Target, the SlyX protein: MNEINPKNKNVSNPQVDNLTTQADLQLQLVELQMNMSHLELTVERLDEVITRQDKHIQTLQRQLQFIYKQVESQDEEGGVAPFDVMADRPPHY

Starting binder, a 91-residue minibinder: MSEAQRRVDEATANFVEAADIARGYPRRLQRKLDELQRMIANHGRAPDLRESLREAMELMRDVLRSQREVYERWRELLRARAEFLRAVAEA

The predicted pose of the binder on its target:
Amino acid sequence: MNEINPKNKNVSNPQVDNLTTQADLQLQLVELQMNMSHLELTVERLDEVITRQDKHIQTLQRQLQFIYKQVESQDEEGGVAPFDVMADRPPHY
Amino acid sequence: MSEAQRRVDEATANFVEAADIARGYPRRLQRKLDELQRMIANHGRAPDLRESLREAMELMRDVLRSQREVYERWRELLRARAEFLRAVAEA
Repeated sequence: MNEINPKNKNVSNPQVDNLTTQADLQLQLVELQMNMSHLELTVERLDEVITRQDKHIQTLQRQLQFIYKQVESQDEEGGVAPFDVMADRPPHY
Repeated sequence: MSEAQRRVDEATANFVEAADIARGYPRRLQRKLDELQRMIANHGRAPDLRESLREAMELMRDVLRSQREVYERWRELLRARAEFLRAVAEA
């Protein structure tokens, strides 16, 4: 139900104006609380994503380093160019 | 208040986009490493091993670069969250 109250044509009553203002503030508070809860859940979910991906990348880094050493030890005449897999690791938050 | 919320929404979208772009690289690298291990176990030729290893190292660089972008967008999101929470506390 939409009420239009142009120029307060009805006689203004301070108690009625206070109740309308209180209702508007309560709606704004509810919306704010919902936005805060959504933000917290969103940040938690995204943190889980980044943590899982970071662990997978760390595993891949270790696997690559192990394979690099295996190939290097098998190559008696031509060496693989020196490479430190860990040198480019992204910073964690 | 509404500006702080808009900044959080923008930072969230930027993080999700970076994460989506970055998601495929670790899987591609995993497949490449599995291939390399099979080549080693089957006594693959040294030139083939060196070329495949070079490709894996380049792919690892792509993984790390894309993940660095994800971390940068994550830090921006955490800053936007902190600004939003401060705006709430001041209201």

The site was a long helical stretch of SlyX, roughly L32 to D75, where hydrophobic side chains were interspersed with polar and acidic ones. The binder lay along it with two helices, and the second also reached the target's C-terminal tail. All structures and binding effects here were model predictions, so experiments might show otherwise. Each trial edited the binder and was compared with the baseline, the best design up to that point.

Trial 1 changed L to I at position 33 and A to L at position 56. L33 had nestled among the target's L60, Q63, L64 and I67, while A56 only grazed the target's L64. The variant was predicted to bind far less strongly. No reliable bound arrangement emerged, so there were no new contacts to read. A branch close to the backbone at 33, or extra bulk at 56, may have disturbed the fit.

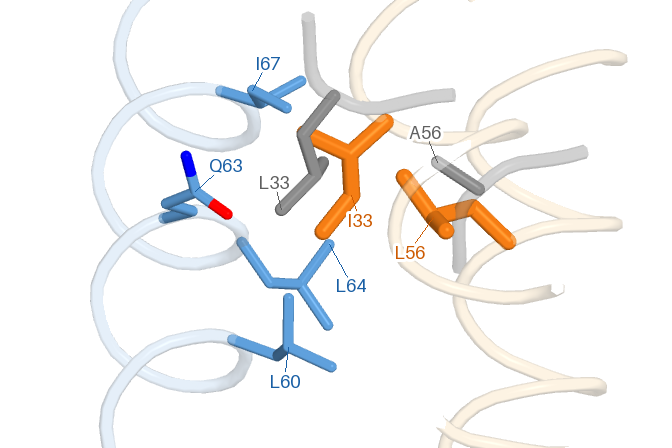
L to I at position 33 and A to L at position 56 near target L60, Q63, L64 and I67, with old side chains gray, new ones orange and target residues blue. In every panel, a dashed line is a polar contact in that particular model; the text counts only contacts that most of the models share.

Trial 2 changed L to M at position 29 and L to F at position 33. Both leucines had touched the target's L60, with L33 also reaching its Q63, L64 and I67. The modelled interaction suffered badly, and again the binder could not be placed with confidence. Both replacements were hydrophobic, which suggested that shape mattered here too.

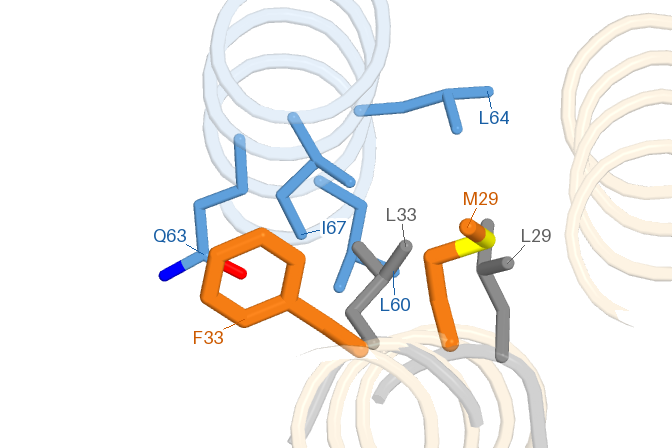
L to M at position 29 and L to F at position 33, overlaid on the earlier pose, with target L60, Q63, L64 and I67.

Trial 3 changed Q to F at position 37, which had rested against the target's I67, and A to E at position 56, at the edge of the target's L64. Against the baseline, the prediction was far worse, with no dependable pose. Both larger residues tried at 56 had now accompanied a collapse, hinting at limited room, although neither was tested alone.

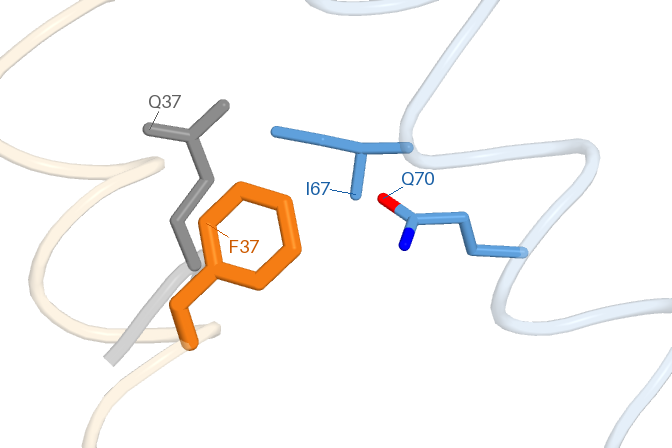
Q to F at position 37, overlaid on the earlier pose, with target I67 and Q70.

Trial 4 changed R to W at position 61 and L to Y at position 64. In the target's tail, R61 had brushed F83 and D88, and L64 had contacted D88 and P90. The edits left the binder about as sticky in the prediction. W61 leaned on the target's D88, while Y64 spread along the tail and hydrogen-bonded to the target's Q61 and V85 backbone. Contacts with a possibly flexible tail may have been worth little.

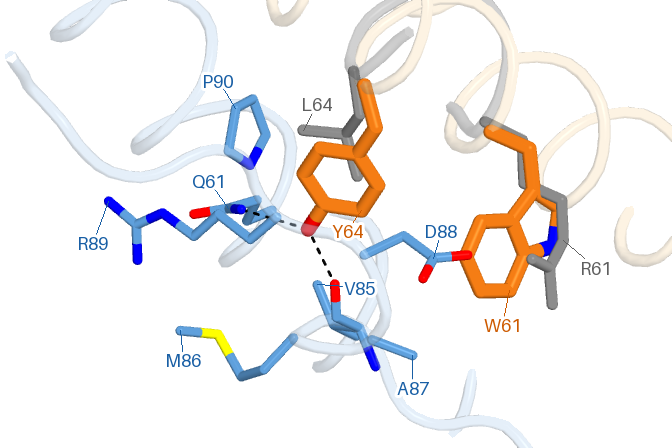
R to W at position 61 and L to Y at position 64, with target Q61 and V85 through P90.

Trial 5 changed L to M at position 29, beside the target's L60, and W to V at position 74, which had covered the target's V43, L46, D47, I50 and Y93. Predicted binding was far weaker. M29 extended to the target's L64, but V74 retained only I50. Valine probably offered too little reach, though methionine at 29 had also featured in an earlier large loss.

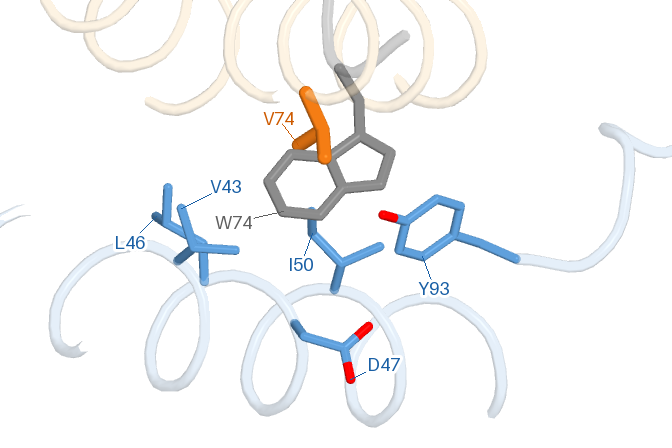
W to V at position 74, with target V43, L46, D47, I50 and Y93.

Trial 6 changed Q to E at position 67, which had touched the target's Q53 and I57, and W to R at position 74, over the patch around the target's D47. The modelled interaction benefited, and both edits entered the baseline. R74 traded the ring's broad contact for a salt bridge with D47. E67 stayed on the target's I57 but sat near its similarly charged D54, making the salt bridge the more plausible, though unproven, source of the gain.

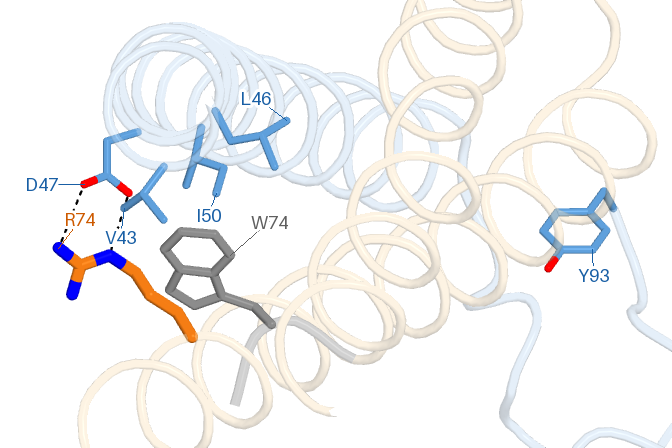
W to R at position 74, with target V43, L46, D47, I50 and Y93.

Trial 7 changed Q to E at position 5, which had lain against the target's L32, and R to F at position 74, the partner of the target's D47. The prediction came out worse than the baseline. E5 only skimmed the target's N35, and F74 covered its V43, L46, D47 and I50. A smaller ring than tryptophan perhaps could not repay the lost charge pair, but E5 may have contributed.

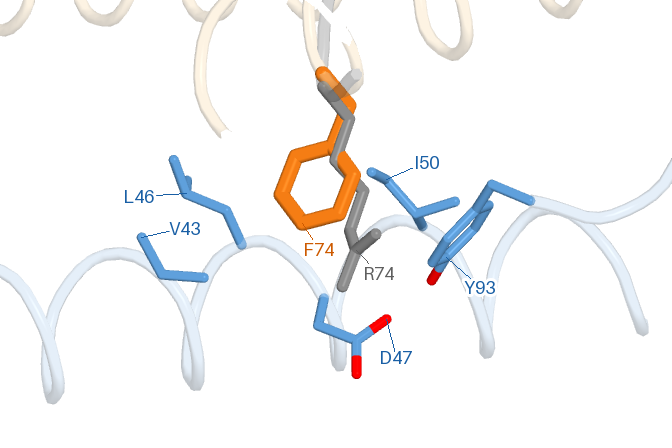
R to F at position 74, with the old binder overlaid on the new pose and target V43, L46, D47, I50 and Y93.

Trial 8 changed F to I at position 15 and A to E at position 19. F15 had spanned the target's L46 and I50, while A19 just reached L46. The binder was computed to be no more or less sticky. I15 kept only L46, and E19 met the target's V49. Small losses and gains may have cancelled, and the baseline stayed.

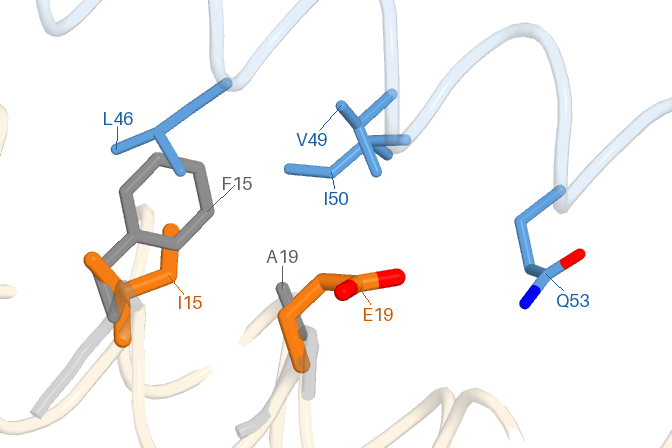
F to I at position 15 and A to E at position 19, with the old binder overlaid on the new pose and target L46, V49, I50 and Q53.

Trial 9 changed Q to E at position 30 and F to L at position 84. Q30 had hydrogen-bonded to the target's H56 and Q63 and touched its L60, while F84 met its M36. The variant was expected to bind about as strongly. E30 kept L60 without the hydrogen bonds, and L84 made only glancing contact with the target's L32 and M36. Neither those bonds nor the ring seemed essential.

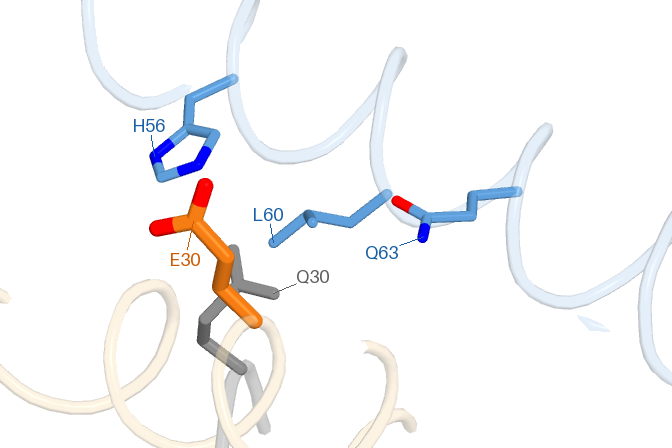
Q to E at position 30, with target H56, L60 and Q63.

Trial 10 changed Q to L at position 5, next to the target's L32, and Q to Y at position 30, among its H56, L60 and Q63. The predicted interaction suffered greatly. L5 scarcely reached the target's N35, and Y30 kept only L60. Glutamate had shed the same hydrogen bonds harmlessly, so tyrosine's bulk was a likelier cause, especially as the binder's nearby P26 and L33 lost contacts. Still, both edits at position 5 had accompanied losses.

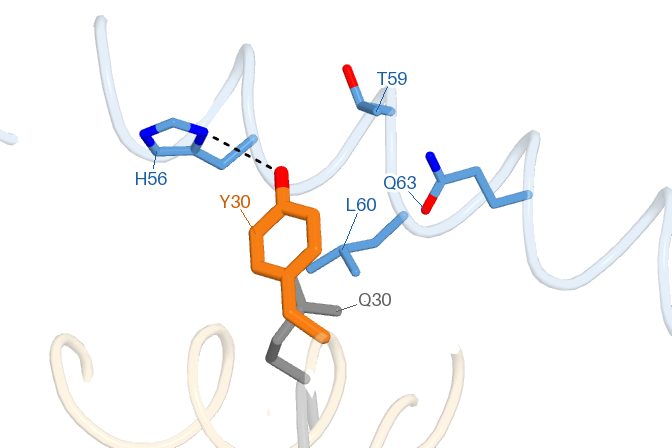
Q to Y at position 30, with target H56, T59, L60 and Q63.

Trial 11 changed Q to K at position 37, against the target's I67, and E to Q at position 67, near its D54 and I57. The prediction was level with the baseline, which was retained. K37 added a hydrogen bond to the target's Q63, and Q67 formed others with its Q53 and D54. The contacts looked more favorable and did not explain the flat result.

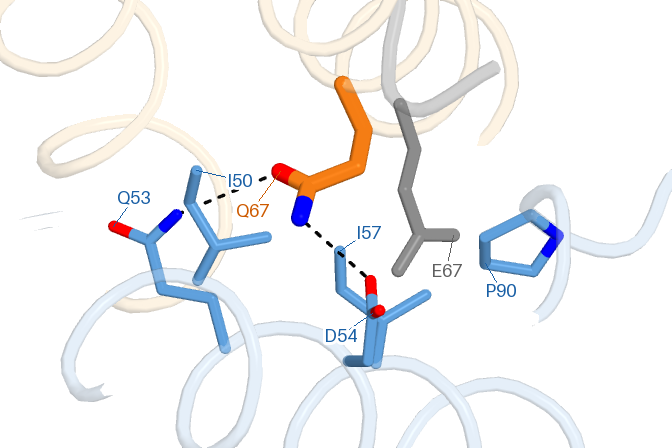
E to Q at position 67, with target I50, Q53, D54, I57 and P90.

Trial 12 changed A to L at position 22, whose backbone had hydrogen-bonded to the target's Q53, and L to K at position 49, which had touched the target's V71. The edits made the modelled binder stickier, and both were carried forward. L22 lightly met the target's Q53 and I57, and K49 hydrogen-bonded to its Q74. The binder's I40 took up V71, and its R23 backbone took up Q53. The pair may therefore have added a polar contact while other residues covered what was lost.

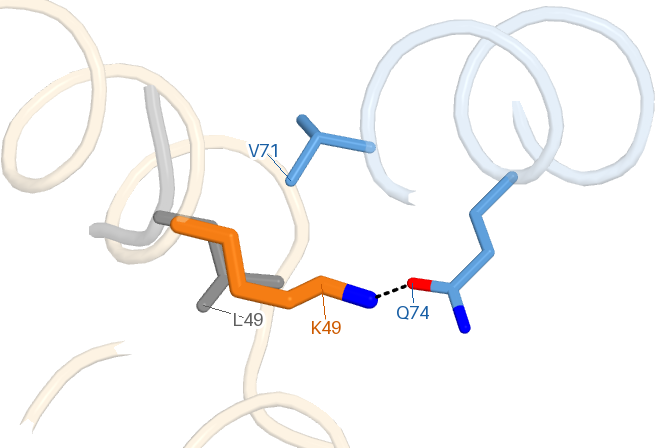
L to K at position 49, with target V71 and Q74.

Trial 13 changed V to R at position 8, which had grazed the target's L39, and P to L at position 26, which had sat against its Q53, H56 and I57. The variant was predicted to bind more strongly and became the baseline. The pose shifted, with the binder's first helix sliding toward the target's N-terminus. R8 reached the target's L32, while L26 met its V49 and made a backbone hydrogen bond to its Q53. The binder's F15 moved onto the target's L39 and T42, and its L22 onto L46. Replacing proline, which lacks a backbone NH, may have let the helix settle differently, though neither edit was isolated.

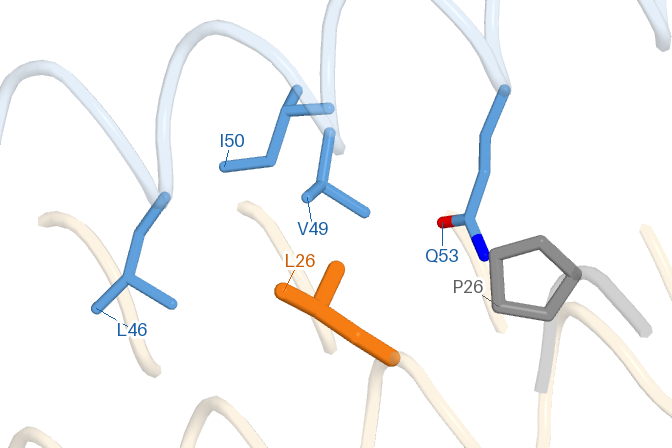
P to L at position 26, with the old binder overlaid on the new pose and target L46, V49, I50 and Q53.

Trial 14 changed L to S at positions 29 and 33. Both leucines now touched the target's Q53, and L33 also met its H56 and I57. The computed interaction was essentially unaffected, so the baseline stayed. Both serines hydrogen-bonded to Q53. These positions had probably become more forgiving once they faced a more polar stretch than the one around the target's L60.

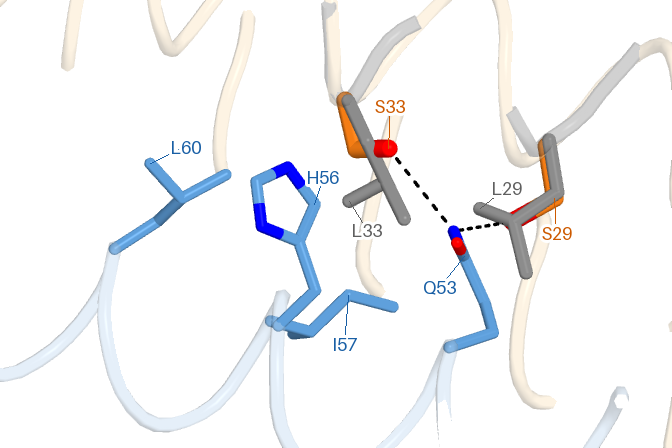
L to S at positions 29 and 33, with target Q53, H56, I57 and L60.

Trial 15 changed E to Q at position 67, near the target's D54 and I57, and R to W at position 74, which had paired with its D47 and touched its I50. The prediction matched the baseline, and neither edit was kept. Q67 hydrogen-bonded to D54, and W74 covered the target's V43, L46, D47 and I50. Undoing trial 6 thus cost nothing evident in this pose, suggesting that broad coverage and a neutral partner for D54 could substitute for the salt bridge.

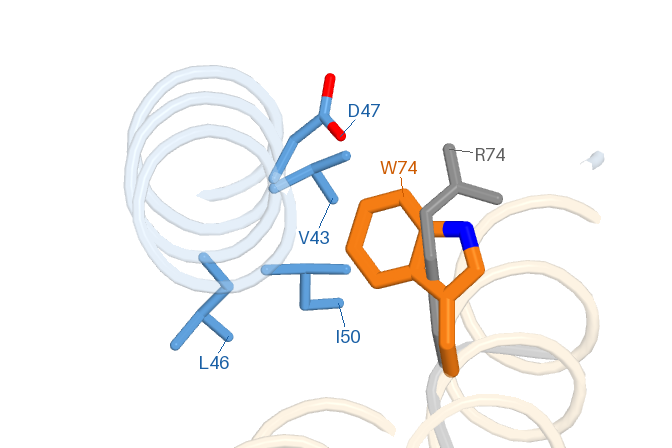
R to W at position 74, with the old binder overlaid on the new pose and target V43, L46, D47 and I50.

Trial 16 changed M to I at position 60, which had contacted the target's L60, Q61 and L64, and E to I at position 67, beside its D54 and I57. The binder remained about as sticky in the model. Its I60 lost the target's L60, while its I67 kept I57, reached the target's P90 and removed the like-charge pairing. These effects may have balanced out.

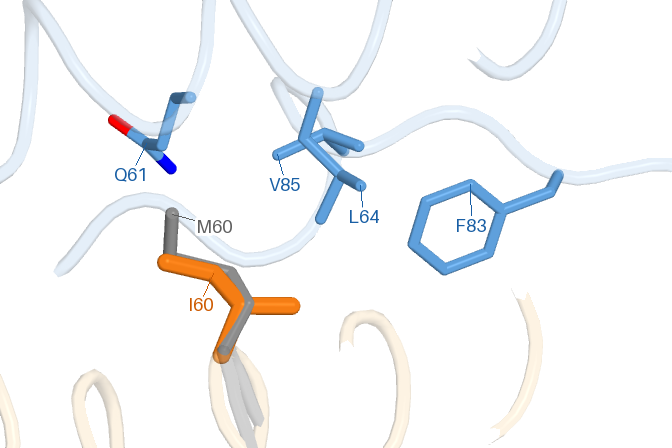
M to I at position 60, with the old binder overlaid on the new pose and target Q61, L64, F83 and V85.

The best design overall came from trial 13 and carried R8, L22, L26, K49, E67 and R74. It was predicted to bind far better than the start, with a confidently modelled interface.

Final binder: MSEAQRRRDEATANFVEAADILRGYLRRLQRKLDELQRMIANHGRAPDKRESLREAMELMRDVLRSEREVYERRRELLRARAEFLRAVAEA

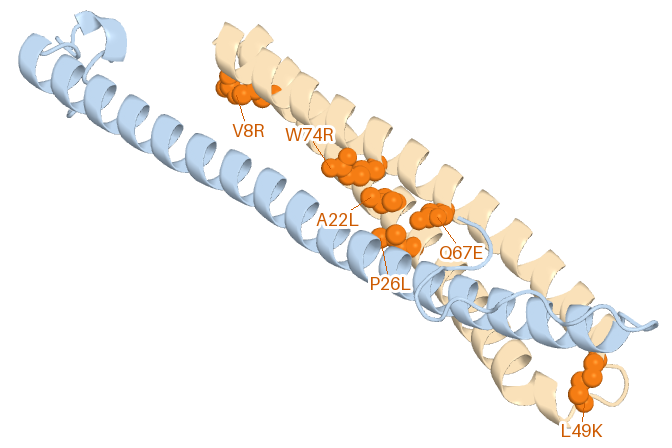
The whole final complex, with the target pale blue, the binder pale orange and side chains that differ from the start as orange spheres.

The predictions favored continuous, mostly hydrophobic coverage of the target helix. The binder's F15, L22 and L26 covered the target from L39 to V49, and its L36, I40, L53, M57 and M60 covered L60 to V71. Its V70 and Y71 met the target's I50, while L77, L78, F84, L85 and V88 lined the stretch from L32 to V43. Many of these were never varied, so their importance was inferred from contacts.

The target's acidic D47 and D75 suited the binder's R74 and R50. Position 74 appeared to need a long, positive side chain or a broad tryptophan, while position 67 accepted glutamate, glutamine or isoleucine. Around the target's Q53, the final pose tolerated either leucines or small polar residues.

The predictions argued against valine or phenylalanine at binder position 74, tyrosine at 30, larger residues at 56, replacing Q5, and reshaping L29 or L33 while they faced the target's L60. Each warning came from paired edits, as did the suspicion of phenylalanine at 37. Extra hydrogen bonds or tail contacts did not by themselves ensure stronger predicted binding.